Shaping a nanobody against a DUF2493 protein

The surface this nanobody covers is built around a strand near the end of its target, a DUF2493 domain-containing protein from Eubacteriales. Helices flank that strand, and the patch mixes hydrophobic side chains with charged ones. All structures and binding effects here are computed, not measured, and may be mistaken.

The target: MIKRIIVAGSRDYNNYREAKKYIDFCISRIKEIYTLVFLSGGCKGADFLGEKYAAENNFPIEKFPADWKKYGRSAGARRNREMANLCDYVICFWDGKSRGTKLIIDYAIKIGKPIKIKFV

The starting nanobody: QVQLVESGGGLVQAGDSLTLSCAASGRIFRTYLLGWFRQHPGKEREFVASILWSGGSTYYADSVKGRFTISRDDVKNMVYLQMNSLKPEDTAVYYCAARDLLRSRKFGTEYDYWGQGTQVTVSS

Structure prediction before any mutation:
Amino acid sequence: MIKRIIVAGSRDYNNYREAKKYIDFCISRIKEIYTLVFLSGGCKGADFLGEKYAAENNFPIEKFPADWKKYGRSAGARRNREMANLCDYVICFWDGKSRGTKLIIDYAIKIGKPIKIKFV
Amino acid sequence: QVQLVESGGGLVQAGDSLTLSCAASGRIFRTYLLGWFRQHPGKEREFVASILWSGGSTYYADSVKGRFTISRDDVKNMVYLQMNSLKPEDTAVYYCAARDLLRSRKFGTEYDYWGQGTQVTVSS
């Protein structure tokens, strides 16, 4: 059975050693049960750390680019909601300030998606 | 570890207001999601409202939106449910619950800590 994981968070979060340790912790049980696929919005920071983690551990990556031409300023939020609707699990690295990350957290909780949050 | 104790339940008339309190003993971390659930006789528990400790974002079931307000006091480690315009269908046992979004090894939606419940009865 395939389970889809979002790794998201602050765009200025680049501590891969810390991120790897926490992602390992979050998926340690479910990786033994399920085939895992990582979803990415393609942004810098936490998105990239999730992509790097997936690549290093041979997990498939599905990318979700924002359609800035069609939706303008709302494109990122629309793409993040699309990803959250499709995902099974959310892992967030949040500085406690990023509005974009807060919106992902709030939406995931609202629609009942399992979510883990590490403050960075 | 956190322990949760509800209070403030009772018998009220339709249209009345009531405030439930939940005292949390132990440390509440920034990543805790605290909430209220209710259980009608013979039914499963249903979500009522929750609050994310960091930032105070609140979430409500549609059936209570606009009538109920969840809030917190992070000095006293209290969570409140203000229930206005009560209806007979709000009659239930109300439970306070908490979930640690950082440290739990479960990757699910289940709450980790539960109170004993407090009865709310709304008569016609």

Numbering runs sequentially along each chain, with no antibody scheme. The binder's CDR3 follows the target's strand around K116 and I117, CDR1 rests against the target's F119, and CDR2 meets the helix bearing the target's D106. Each step makes substitutions in the binder and is compared with the running best.

1. Would F29P/R103K/T109G be a setback for predicted binding? Yes, a large one, and the starting design stays. The binder's T109 lies against the target's P114, R103 only grazes the target, and F29 makes no steady contact. The variant cannot be placed reliably. Proline restricts a backbone and glycine loosens it, so altered loop shapes are plausible, but no single substitution can be blamed.

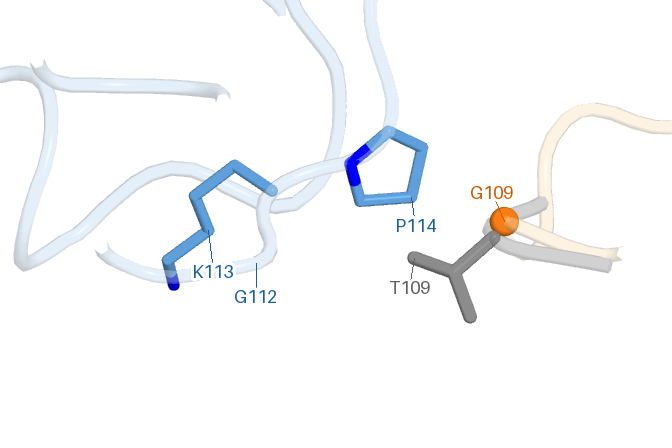
T109G beside the target's G112, K113 and P114, with the old side chain in gray, the new one in orange and target residues in blue. Throughout, dashed lines are the polar contacts of just the one model drawn; the text counts only contacts that most of the models share.

2. Is G108R expected to enhance affinity, leave it alone or harm it? It is about neutral and is not kept. Glycine and arginine alike just brush the target's P114, while the binder's F107 loses contact with the target's I115. The long side chain seems to find room but nothing useful to do.

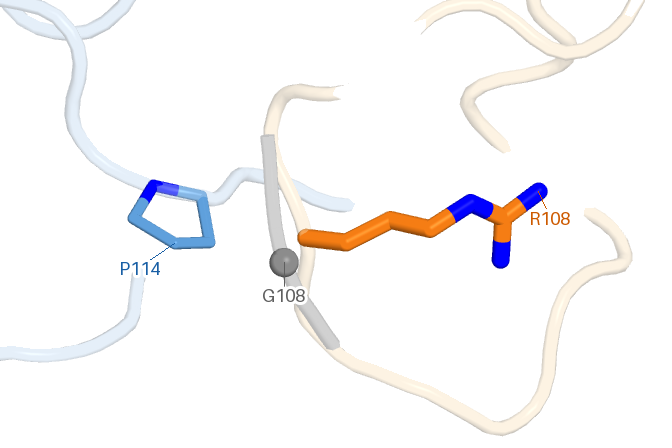
G108R near the target's P114.

3. What is the modelled binding outcome of T31I/L101Q? Severely impaired binding, with no dependable pose. The binder's T31 touches the target's F119. Its L101 nestles against the target's I115 and I117 and forms a backbone-to-backbone hydrogen bond with the latter. Polar glutamine is probably a poor partner for those isoleucines, though T31I may contribute.

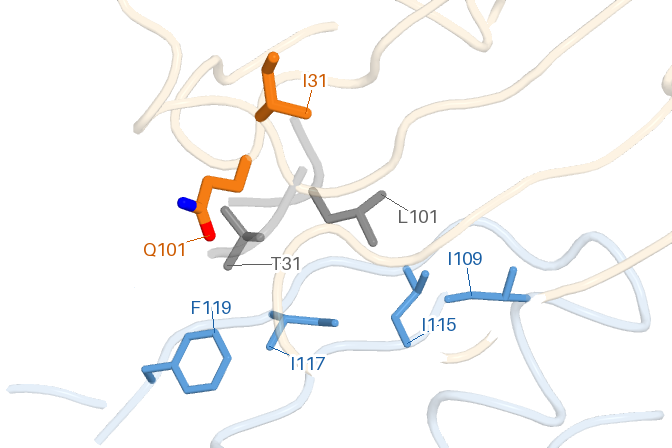
L101Q and T31I laid onto the earlier pose, with the target's I109, I115, I117 and F119.

4. Would L52N/L102D set predicted binding back? No, it moves forward, and this becomes the running best. In CDR3, leucine 102 lay against the target's Y22 and K118. Aspartate keeps the backbone hydrogen bond to Y22, adds another hydrogen bond to it, and forms a salt bridge with K118. In CDR2, N52 gains a hydrogen bond to the target's D106, although the binder's S54 and Y59 lose some packing. This step alone cannot divide the credit.

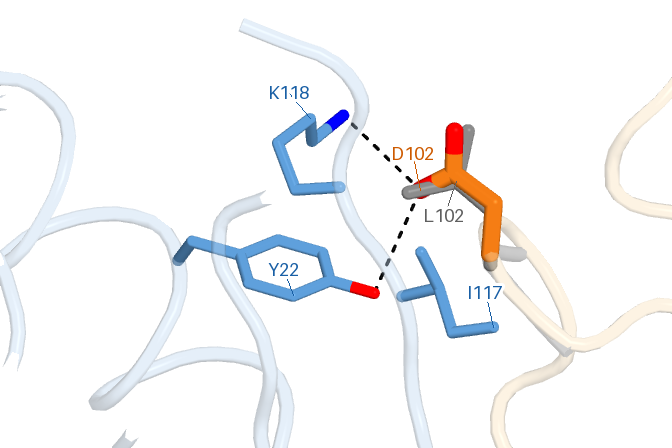
L102D with the target's Y22, I117 and K118.

5. Does S104D/F107N help, spare or hurt computed affinity? It hurts greatly, leaving the pose uncertain. The binder's S104 makes a backbone hydrogen bond to the target's K116, and F107 sits in a largely hydrophobic pocket that includes the target's C26, Y89, I91 and P114. Small, polar asparagine would fill that pocket poorly, but either substitution could be responsible.

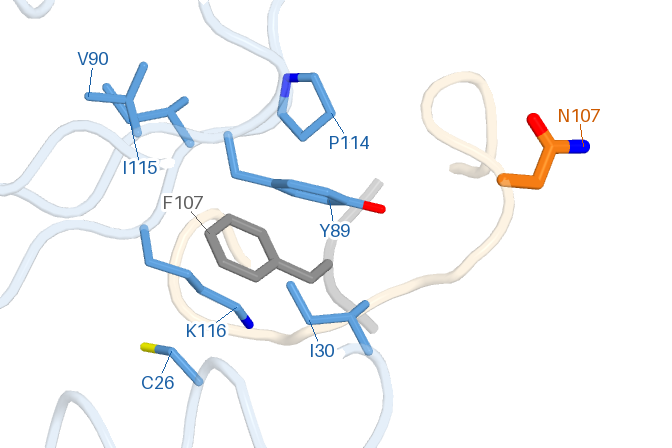
F107N laid onto the earlier pose, among target residues including C26, Y89 and P114.

6. How is binding predicted to fare with R99V/R103K/K106R? Far worse, with no reliable placement. The binder's R99 and R103 only skim the target, and K106 makes a backbone hydrogen bond to the target's K116. These contacts do not explain so large a loss, especially as R103K and K106R preserve charge.

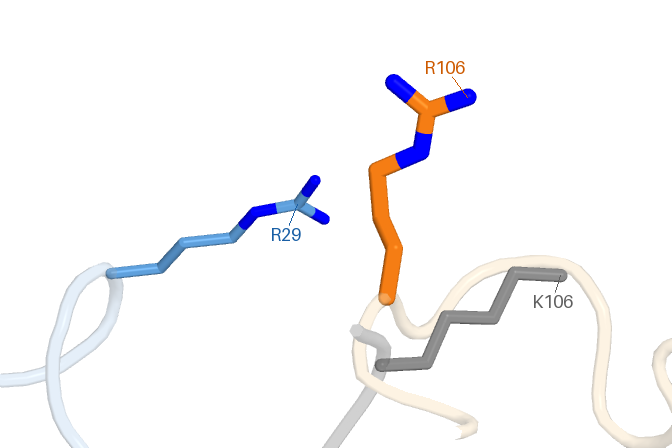
K106R laid onto the earlier pose, near the target's R29.

7. Would F107I be a backward move for modelled binding? Yes, by a long way, and the pose becomes unreliable. This substitution tests the pocket around the target's C26, Y89 and I91 by itself. Isoleucine is hydrophobic too, but smaller and branched near the backbone, which suggests the pocket needs the reach and flat shape of the phenylalanine ring.

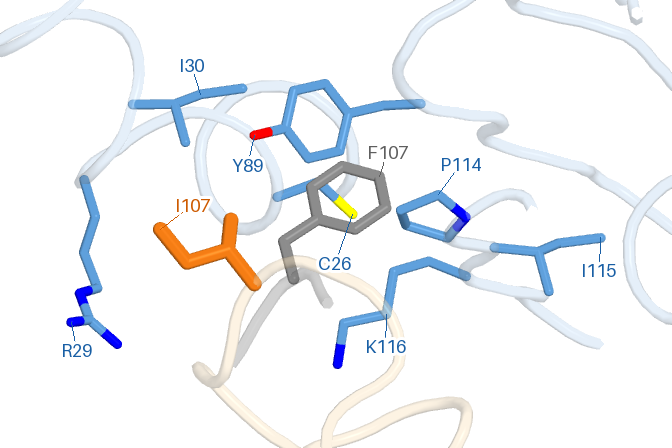
F107I among target residues including C26, I30, Y89 and P114.

8. Is N52L enhancing, neutral or detrimental for predicted affinity? Enhancing, and it is carried forward. The restored leucine gives up the hydrogen bond to the target's D106 and only grazes its I105. However, the binder's S54 and Y59 recover their packing against the target's F119 and D106 respectively, and T31 reaches the target's I117. Leucine may seat its neighbours better. The running best now differs from the start only by L102D, so that substitution is beneficial on its own.

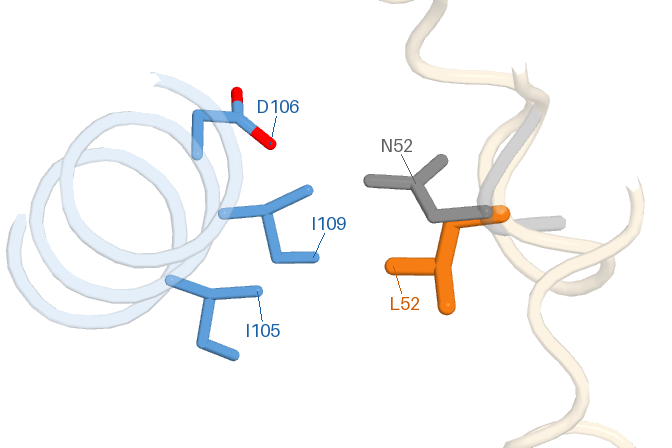
N52L near the target's I105, D106 and I109.

9. What does S54G/Y59K do to computed binding? It impairs it greatly. Glycine 54 loses serine's contact with the target's F119. Lysine 59 still touches the target's I109 and K110 but lacks tyrosine's hydrogen bond to the target's D106. Some packing is gained nearby, yet the binder's S57 loses its hydrogen bond to the target's K102 and the K118 salt bridge disappears, suggesting a wider shift.

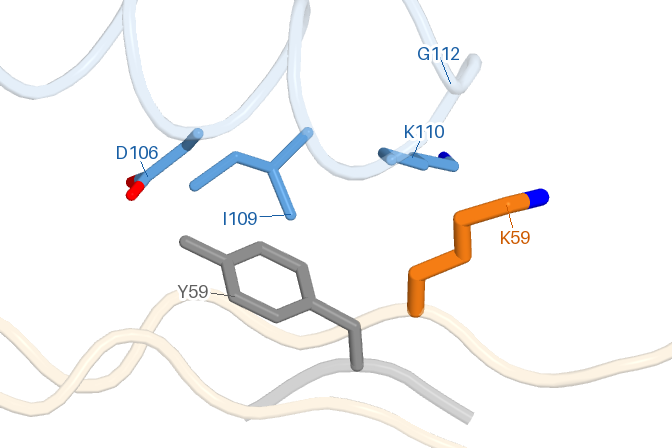
Y59K with the target's D106, I109, K110 and G112.

10. Would S104D cost this binder predicted affinity? Yes, a great deal, even without the F107N that accompanied it in step 5. No trustworthy pose remains. Serine's backbone hydrogen bond is with the target's K116, so an acid might look attractive here, but a nearby lysine does not guarantee a salt bridge. Aspartate may disturb the loop's local shape.

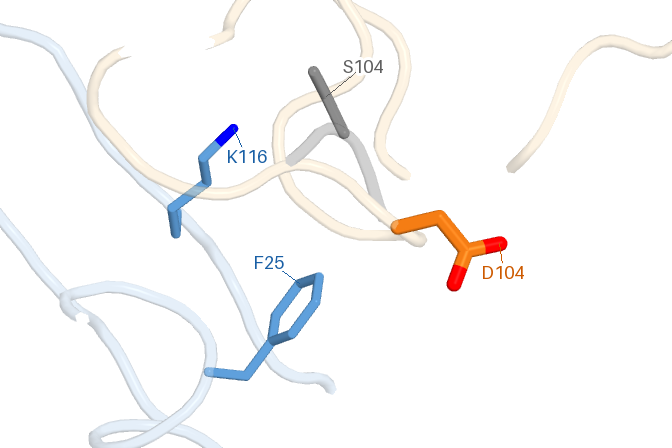
S104D near the target's F25 and K116.

11. Is L101I/D102N expected to raise, preserve or lower affinity? It lowers it sharply, and the binder's position is unresolved. Isoleucine moves the branch point of the side chain lying against the target's I115 and I117, while asparagine removes the charge that pairs with the target's K118. Both look conservative, but each alters a central contact and either could explain the loss.

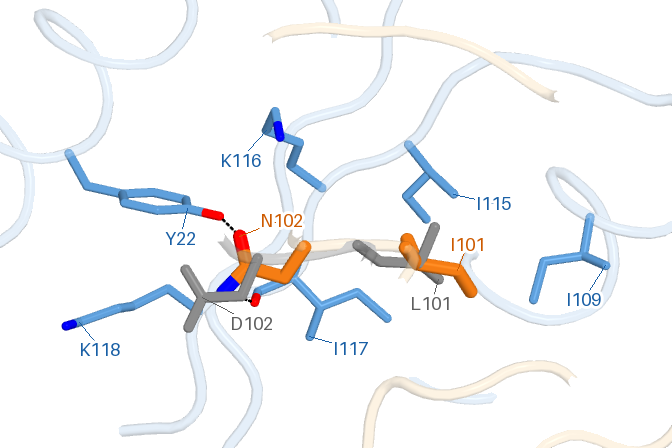
D102N and L101I with target residues including Y22, I115, I117 and K118.

12. What binding outcome is predicted for G108E? Much weaker binding. Glycine's light touch on the target's P114 gives way to no steady contact. The backbone hydrogen bond from the binder's K106 to the target's K116 is lost, and one from D102 appears. Arginine was tolerated here in the starting design, so glutamate's charge is a likelier problem than its bulk.

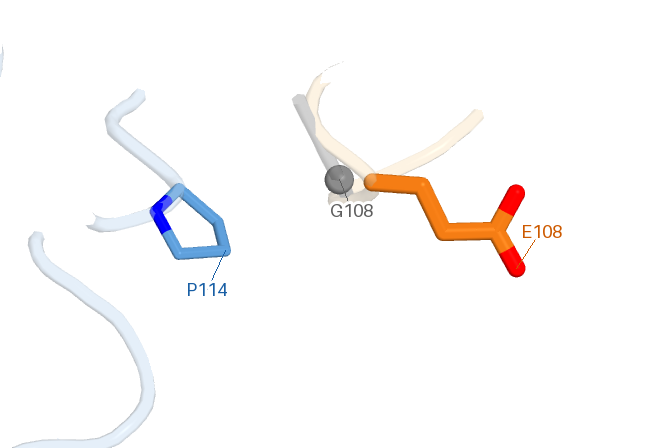
G108E near the target's P114.

13. Would R30G/L34M/K106E be a step down in modelled binding? Yes, a plain one. Glycine 30 loses most of arginine's contact with the target's F119, and position 34 stays out of steady contact. Glutamate 106 trades the backbone hydrogen bond with the target's K116 for a salt bridge to its R29, while the binder's D102 loses its bridge to K118. The new charge pair apparently does not cover the losses.

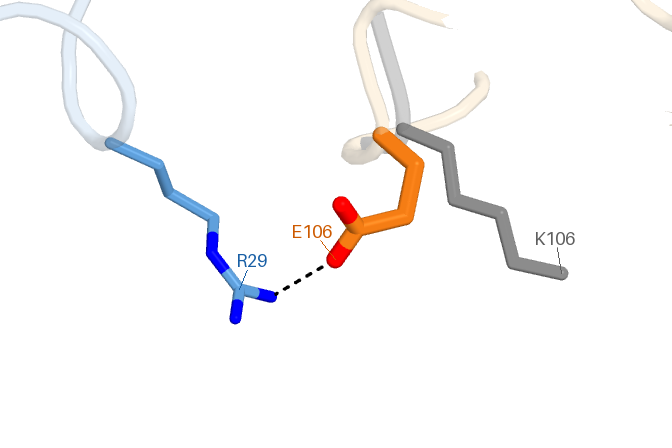
K106E with the target's R29.

14. Does S104G improve, maintain or damage predicted affinity? It damages it badly, although the backbone hydrogen bond to the target's K116 survives. The binder's D102 loses its salt bridge to the target's K118, and the binder's positive R103 comes close to that lysine. A more flexible loop may be presenting the wrong charge.

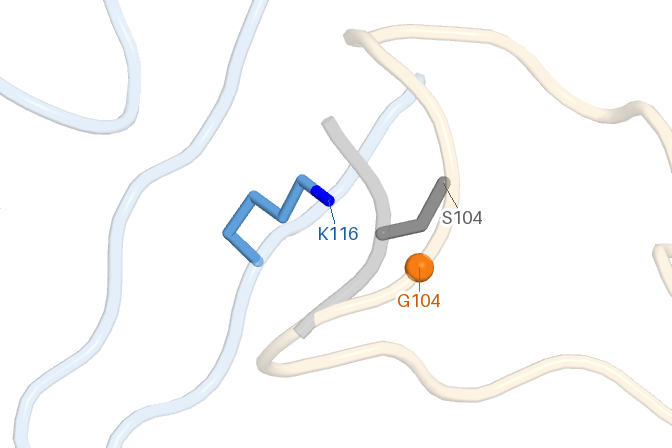
S104G beside the target's K116.

15. How does computed binding respond to R99M/D102L? It falls steeply. Leucine 102 still lies against the target's Y22 and K118, but the salt bridge and the extra hydrogen bond to Y22 are gone. Methionine 99 loses arginine's faint contact with the target's I115, and the binder's T31 and S54 lose packing. This fits the earlier benefit of aspartate, though R99M may add to the damage.

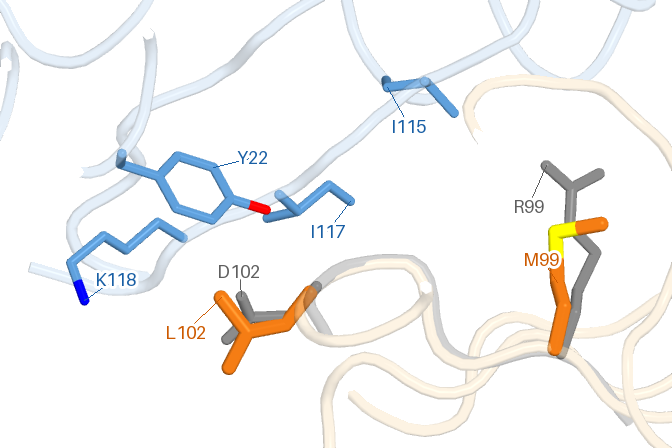
D102L and R99M with the target's Y22, I115, I117 and K118.

16. Would R99V/R103M/F107I take predicted binding backward? Yes, far backward, with no credible pose. The binder loses arginines that only skim the target, along with the ring in the pocket by the target's C26 and Y89. F107I was already very harmful alone, so this says little about the other substitutions.

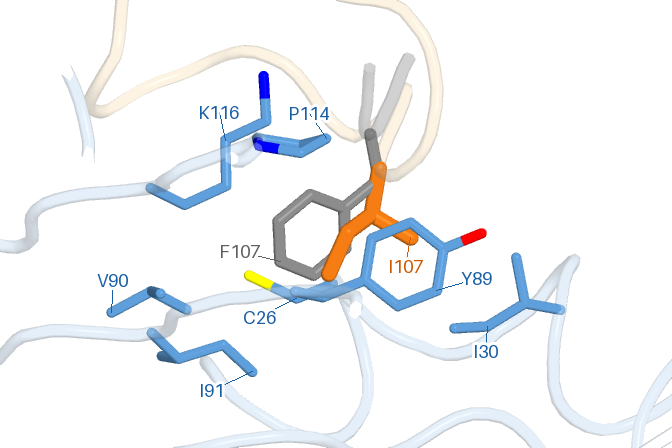
F107I among target residues including C26, Y89, I91 and P114.

17. Is D102E/S104K/R105K favorable, neutral or unfavorable for modelled affinity? Favorable, and it becomes the running best. Glutamate 102 keeps the salt bridge to the target's K118 and adds packing against K118 and I117, while retaining only the backbone hydrogen bond to Y22. Lysine 104 preserves the backbone hydrogen bond to the target's K116. Lysine 105, like arginine, rests on the target's F25, but also meets its R29 despite their like charges. Glutamate's longer reach may help, but no substitution is isolated.

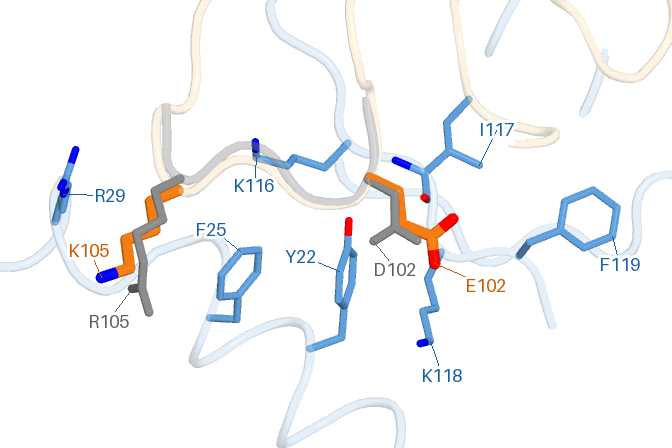
D102E and R105K with target residues including Y22, F25, R29 and K118.

18. What is the expected binding outcome of L52I/F107P? Greatly impaired binding, with no settled pose. The binder's L52 only brushes the target's W94 and I105, whereas F107 occupies the hydrophobic pocket. Proline both removes the aromatic ring and constrains the backbone, making it the likelier cause, although L52I is not tested alone.

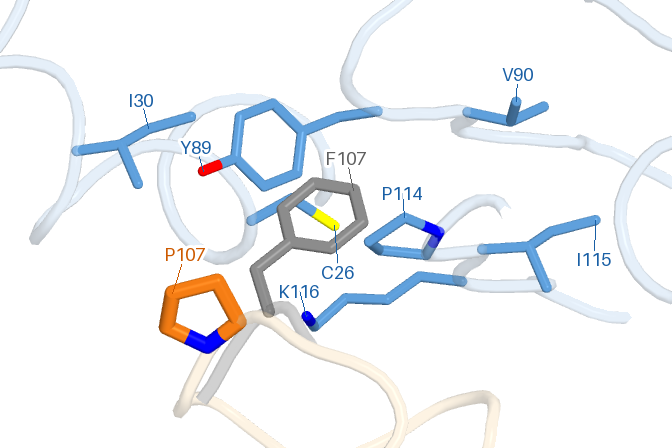
F107P among target residues including C26, Y89, P114 and K116.

The best design overall comes from step 17 and differs from the start by L102E/S104K/R105K. It is predicted to bind far better than the starting nanobody, and its interface is modelled with confidence.

Its sequence: QVQLVESGGGLVQAGDSLTLSCAASGRIFRTYLLGWFRQHPGKEREFVASILWSGGSTYYADSVKGRFTISRDDVKNMVYLQMNSLKPEDTAVYYCAARDLERKKKFGTEYDYWGQGTQVTVSS

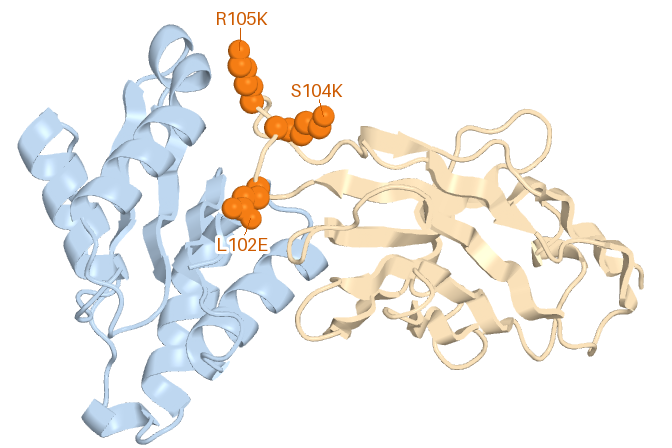
The whole final complex, with the target in pale blue, the binder in pale orange and side chains that differ from the start as orange spheres.

The predictions favor a binder whose CDR3 follows the target's strand through backbone hydrogen bonds and anchors itself with well-fitted side chains. That means phenylalanine at binder position 107 for the hydrophobic pocket, leucine at 101 against the target's I115 and I117, and an acid at 102 to pair with the target's K118. Serine or lysine at binder position 104 is compatible with this arrangement, and the best design has lysines at 105 and 106.

Outside CDR3, the predictions favor leucine over asparagine at binder position 52. The best design also keeps R30 and T31 against the target's F119, and S57 and Y59 hydrogen-bonded to the target's D106.

The binder substitutions they most clearly disfavor are isoleucine at 107, aspartate or glycine at 104, and glutamate at 108. Every variant that replaces L101 or removes the acid at 102 also fares poorly, though always alongside other substitutions. A new hydrogen bond or salt bridge appears to be a poor trade when it disturbs the contacts around it.